# Reading a nanobody interface on a YlbF family regulator

The nanobody in this study covers a mostly helical surface of a bacterial YlbF family regulator, where hydrophobic side chains lie among glutamines and charged residues.

Target, possibly one domain of the full protein: METTIEETAVMQKTRELCQAILDQPNMQSVQRRVKTFMGDEKARGQYDDVVSKGQALQQKQQMSVPLSGEEIADFEQHREALLQNPVAREFMDAQEEMHSVQHTIQQYVTKTLELGRLPTEEDLNGGCCGGHSSCGCGH

Starting nanobody (VHH): EVQLVESGGGLVQAGESLRLSCAASGSSFSFLGVGWYRQPPGKQREGVAAILGQFTLPYAESVKGRFAISKANAKNTVYLQMNSLRPEDTAVYYCKVDVRYGDYWGQGTQVTVSS

Residues are numbered sequentially along each chain, without an antibody numbering scheme. Every structure and binding outcome here comes from computation, and none from experiment. Each trial edits the parent sequence, meaning the best design so far, and is compared with it.

## Trial 1

What does L57K, in the binder's CDR2, do to the complex?

Result: The modelled interface deteriorates sharply. The parent's leucine rests against target F75, whereas the lysine variant cannot be placed on the target with confidence. A charged amine is probably a poor substitute for a hydrophobic partner of this ring. L57 stays.

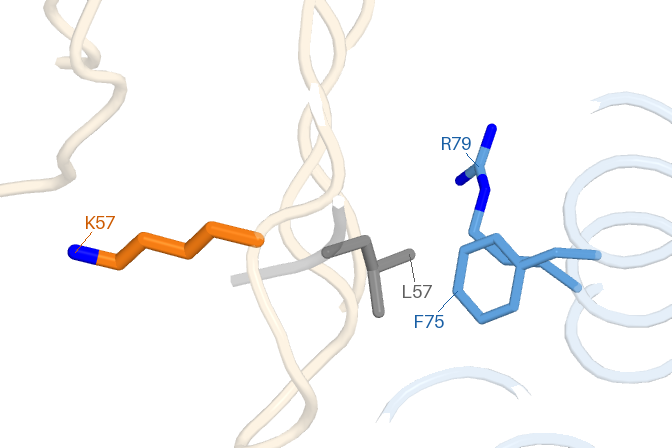
L57K near target F75 and R79, with the old side chain in gray, the new one in orange and target residues in blue. These views use one predicted model apiece and draw its polar contacts as dashes; some don't hold up in repeat predictions, and the text doesn't count them.

## Trial 2

How does the binder fare with L52D, also in CDR2?

Result: Computed binding goes down steeply. Leucine lies against target V50, L83 and M92, and with aspartate no dependable binding arrangement emerges. A likely reason is the cost of stripping water from a carboxylate among nonpolar neighbours. The edit is dropped.

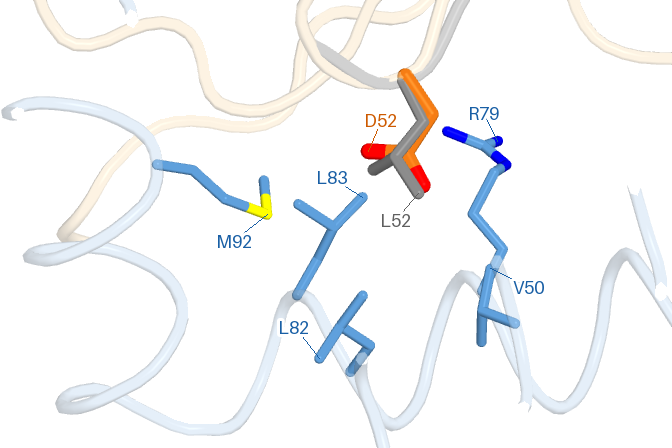
L52D laid onto the parent's pose, with target V50, R79, L82, L83 and M92.

## Trial 3

What follows from S30R in CDR1?

Result: The variant is expected to be a stronger binder. Serine touches only target E96. Arginine keeps that contact, reaches E97 and forms salt bridges with D93 and E97. Elsewhere, binder L52 loses contact with target V50, and binder N73 loses its hydrogen bond to E96. A long, positive side chain suits this acidic patch and apparently outweighs those losses. S30R joins the parent sequence.

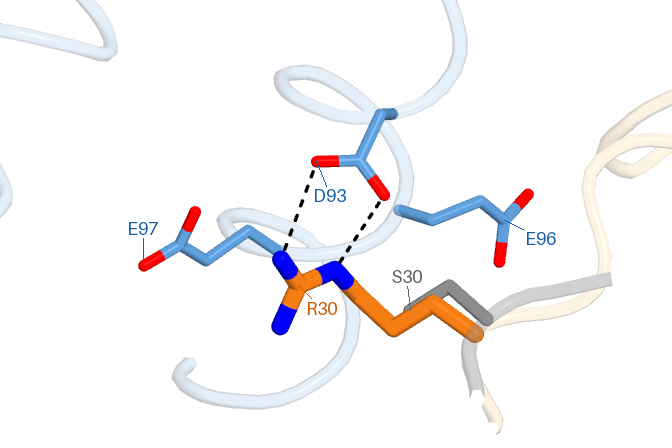
S30R beside target D93, E96 and E97.

## Trial 4

Does F55Y, which adds a hydroxyl to a CDR2 ring, change the prediction?

Result: Computed binding stays about level. Phenylalanine lies along target G54, Q55 and Q58, while tyrosine contacts V51 and Q55. A salt bridge between binder D103 and target R89 also disappears. The site seems to accept either aromatic ring, with no net gain from the hydroxyl. The parent keeps F55.

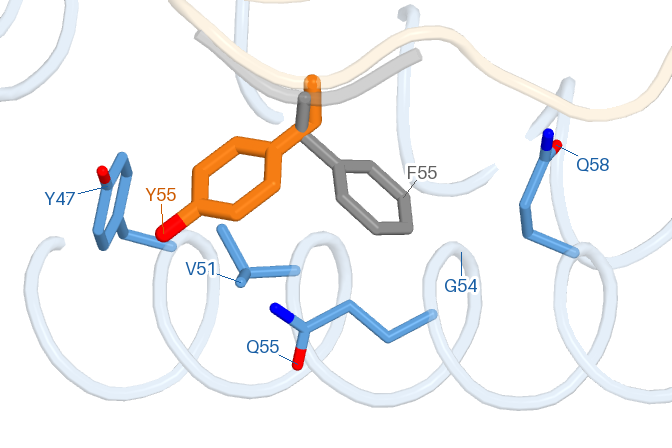
F55Y among target Y47, V51, G54, Q55 and Q58.

## Trial 5

What is the effect of R100P in CDR3?

Result: The modelled interaction gets weaker. Arginine contacts target R33, E90 and D93, forming salt bridges with the acidic pair, and proline retains only a contact with D93. The edit removes a positive charge near R33, but any relief from repulsion seems too small to repay the lost bridges. R100 is retained.

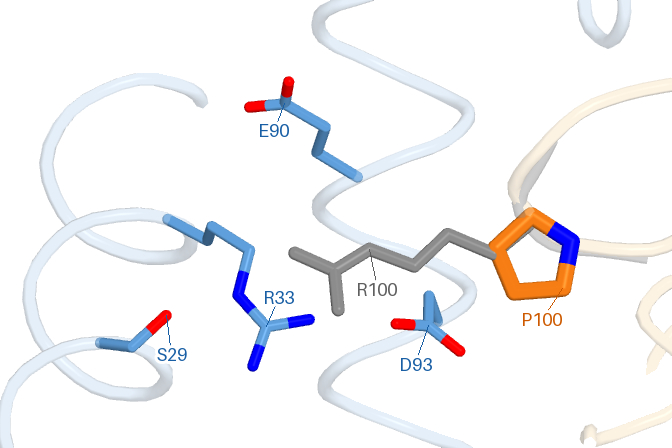
R100P with target S29, R33, E90 and D93.

## Trial 6

D98E lengthens an acidic CDR3 side chain by one carbon. How does the design respond?

Result: The modelled interface improves. Both residues form a salt bridge with target R79 and touch L83, so the contacts at this position do not explain the gain. Glutamate's extra reach may allow a more comfortable geometry, and a new contact between binder P58 and target F75 may contribute. D98E is carried forward alongside S30R.

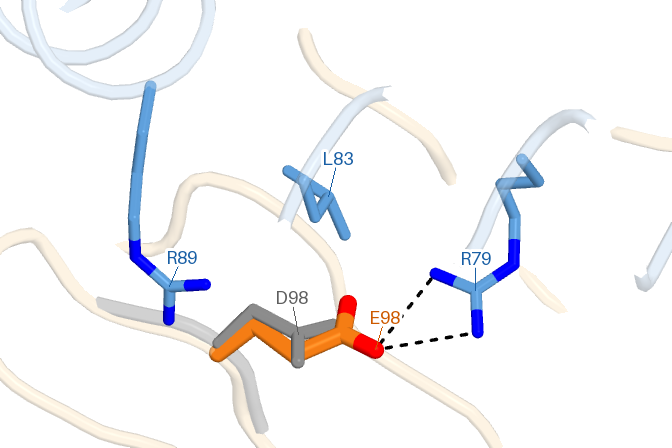
D98E next to target R79, L83 and R89.

## Trial 7

Where does Y59H, in CDR2, leave the design?

Result: The modelled interaction is essentially unchanged in strength. Tyrosine takes part in a backbone hydrogen bond with target Q61, whereas histidine meets E76 and hydrogen-bonds to it. Binder L52 trades target L83 and M92 for F75, binder F55 gains V51, and binder Q54 loses its hydrogen bond to E96. These gains and losses appear to cancel, and Y59 remains.

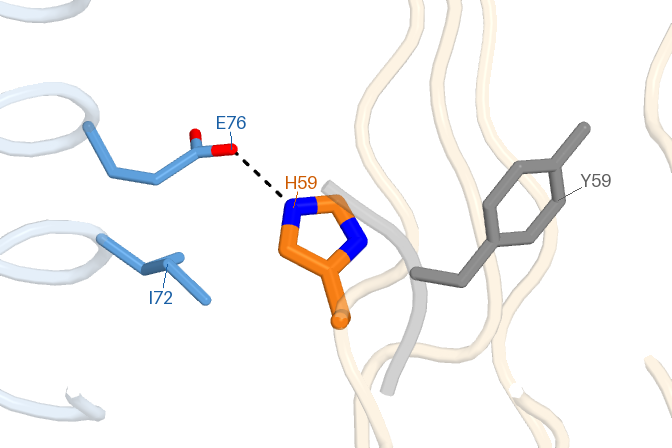
Y59H near target I72 and E76, with the old binder laid onto the new pose.

## Trial 8

What happens with L52A in CDR2?

Result: Computed binding goes up. The parent's leucine contacts target L83 and M92. With alanine the binder shifts on the target, and position 52 sits against F75 and R79. Binder L32 gains a backbone hydrogen bond with R79, and binder F55 reaches V51. In exchange, binder Q54 loses its hydrogen bond to target E96 and its contact with H99, and binder T56 loses a backbone hydrogen bond with Q58.

The small side chain probably lets the binder settle into a better overall fit. Aspartate is also smaller than leucine yet fared badly in trial 2, which suggests that staying nonpolar matters too. The parent sequence now carries S30R + L52A + D98E.

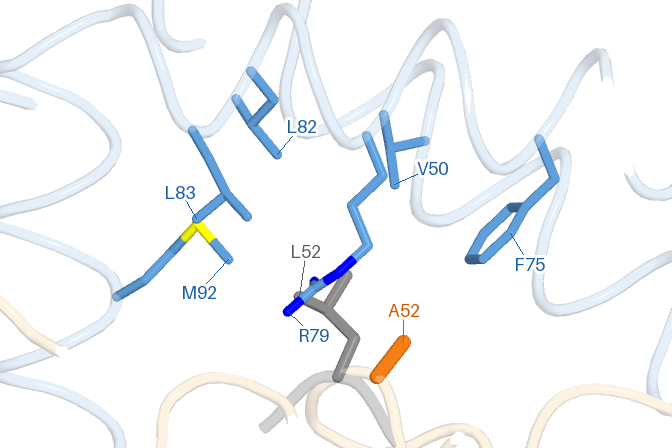
L52A with target V50, F75, R79, L82, L83 and M92.

## Trial 9

How does T56I, in CDR2, compare with the parent?

Result: The variant is expected to be a much weaker binder. Threonine only grazes target Q61, yet the isoleucine variant has no trustworthy placement. So light a contact does not explain the drop. Threonine's hydroxyl or smaller size may help the loop hold its shape. T56 is kept.

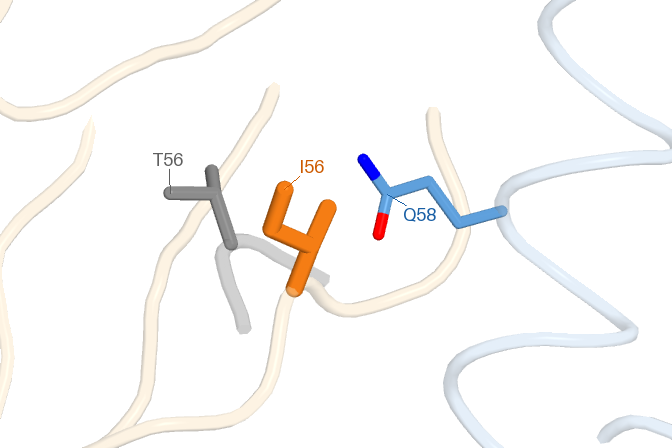
T56I beside target Q58.

## Trial 10

What does the binder's CDR2 make of P58L?

Result: The modelled interface deteriorates severely. In the current parent, proline leans on target Q61, and with leucine the prediction finds no convincing complex. Proline's ring restricts the backbone, so replacing it may loosen the stretch that presents binder F55 and L57. The parent is unchanged.

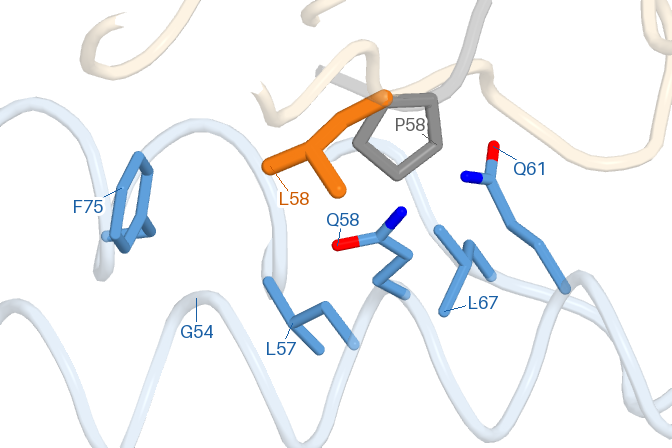
P58L among target G54, L57, Q58, Q61, L67 and F75.

## Trial 11

F55L replaces an aromatic CDR2 side chain with an aliphatic one. What is the outcome?

Result: The modelled interaction gets far weaker. Phenylalanine now spans target V51, G54, Q55, Q58 and F75, while the leucine variant cannot be docked reliably. Since tyrosine was tolerated in an earlier parent, a broad, flat ring seems to matter more than hydrophobicity alone. F55 stays.

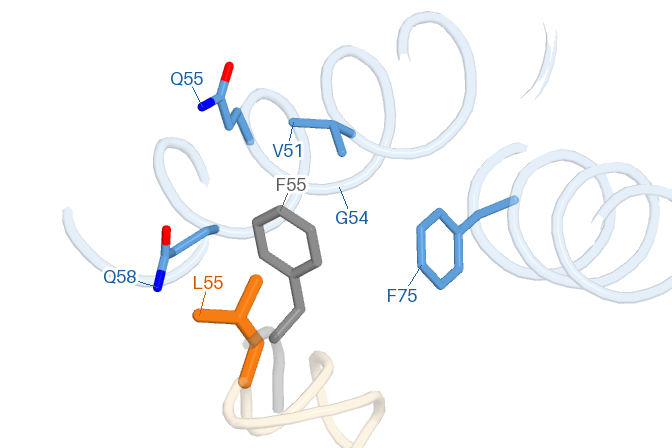
F55L laid onto the parent's pose, with target V51, G54, Q55, Q58 and F75.

## Trial 12

What does R100P do now that the parent also contains L52A + D98E?

Result: Computed binding falls a long way. Here the arginine has a backbone hydrogen bond with target R89, as well as its R33 contact and its salt bridges with E90 and D93. The proline variant's position on the target is left uncertain. Proline lacks both the charge and a backbone NH, and it may distort CDR3. The direction matches trial 5, and the larger drop suggests that this parent depends more on R100, which is kept.

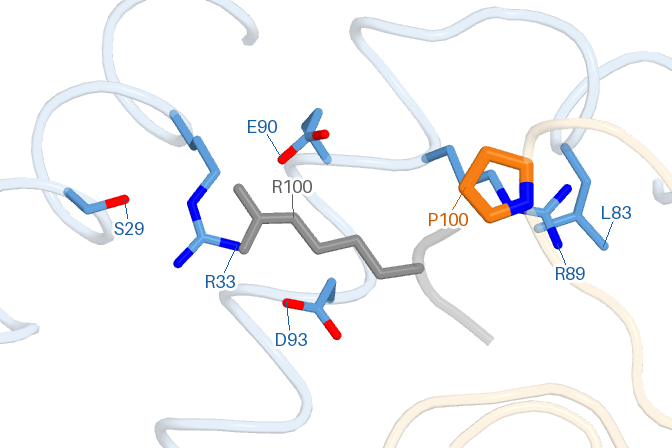
R100P laid onto the parent's pose, with target S29, R33, L83, R89, E90 and D93.

## Trial 13

How does L32F, in CDR1, affect the design?

Result: A far weaker binder is expected. Leucine fits against target M92 and D93 and shares a backbone hydrogen bond with R79. With phenylalanine, no credible arrangement is predicted. The larger, stiffer ring may crowd a space that leucine already fills. The edit is set aside.

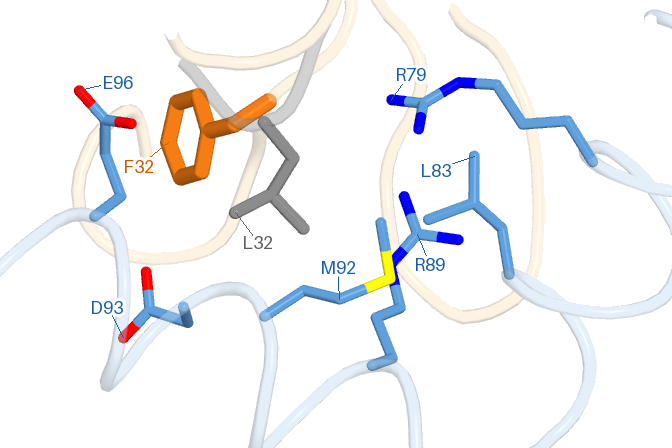
L32F laid onto the parent's pose, with target R79, L83, R89, M92, D93 and E96.

## Trial 14

What comes of P58I, a beta-branched residue in CDR2?

Result: The modelled interface deteriorates heavily. No well-supported complex replaces the parent's, in which proline touches target Q61. Isoleucine fares as leucine did, so moving the branch does not help, and neither seems to reproduce proline's compact, constrained shape. P58 remains.

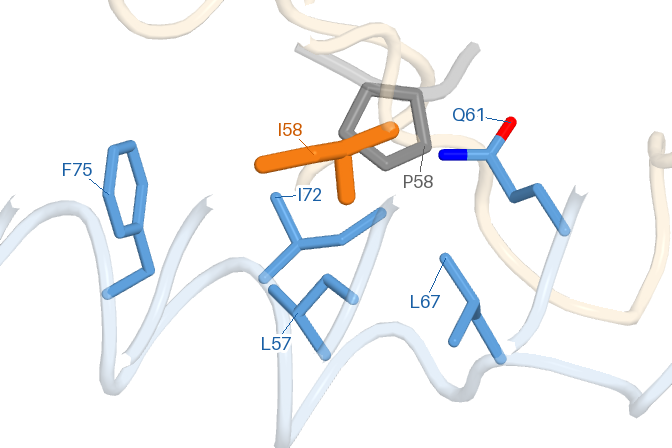
P58I near target L57, Q61, L67, I72 and F75.

## Trial 15

What is predicted for P58R, which puts a positive charge at the same position?

Result: Computed binding goes down by a wide margin. The variant gives no reliable pose from which to read a replacement for proline's contact with target Q61. Charged and hydrophobic substitutes now share an outcome, pointing to lost backbone constraint or added bulk as the likely cause. The parent keeps its proline.

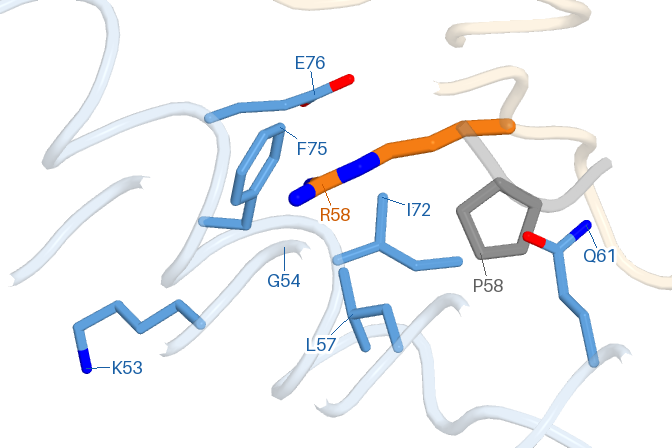
P58R laid onto the parent's pose, with target K53, G54, L57, Q61, I72, F75 and E76.

## The best design and what this target favors

The best design is S30R + L52A + D98E. Its interface is predicted with confidence, and it is expected to be a much stronger binder than the starting nanobody.

Final sequence: EVQLVESGGGLVQAGESLRLSCAASGSSFRFLGVGWYRQPPGKQREGVAAIAGQFTLPYAESVKGRFAISKANAKNTVYLQMNSLRPEDTAVYYCKVEVRYGDYWGQGTQVTVSS

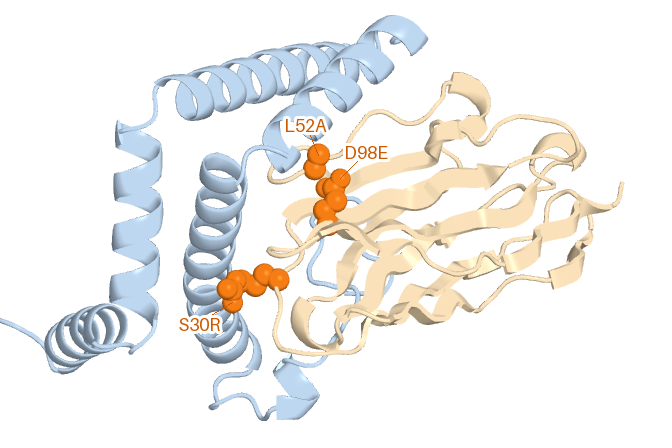
The whole final complex, with the target in pale blue, the binder in pale orange and the side chains that differ from the start as orange spheres.

The predictions favor matching the target's charged patches. Arginines at binder positions 30 and 100 pair with target E90, D93 and E97, and glutamate is preferred to aspartate at binder 98, facing target R79. Binder K96 and D103 form salt bridges with target E80 and R89 respectively, though neither position was edited.

Around target F75, the predictions favor shape and nonpolar contact: a small alanine at binder 52, an aromatic ring at 55 and leucine at 57. They also favor keeping binder T56 and P58, probably for the shape of CDR2, and binder L32 against target M92 and D93. Position 59 accepted either tyrosine or histidine when tested.

The binder changes that the predictions argue against are aspartate at 52, lysine at 57, leucine at 55, proline at 100, and the bulkier replacements tried at 32, 56 and 58.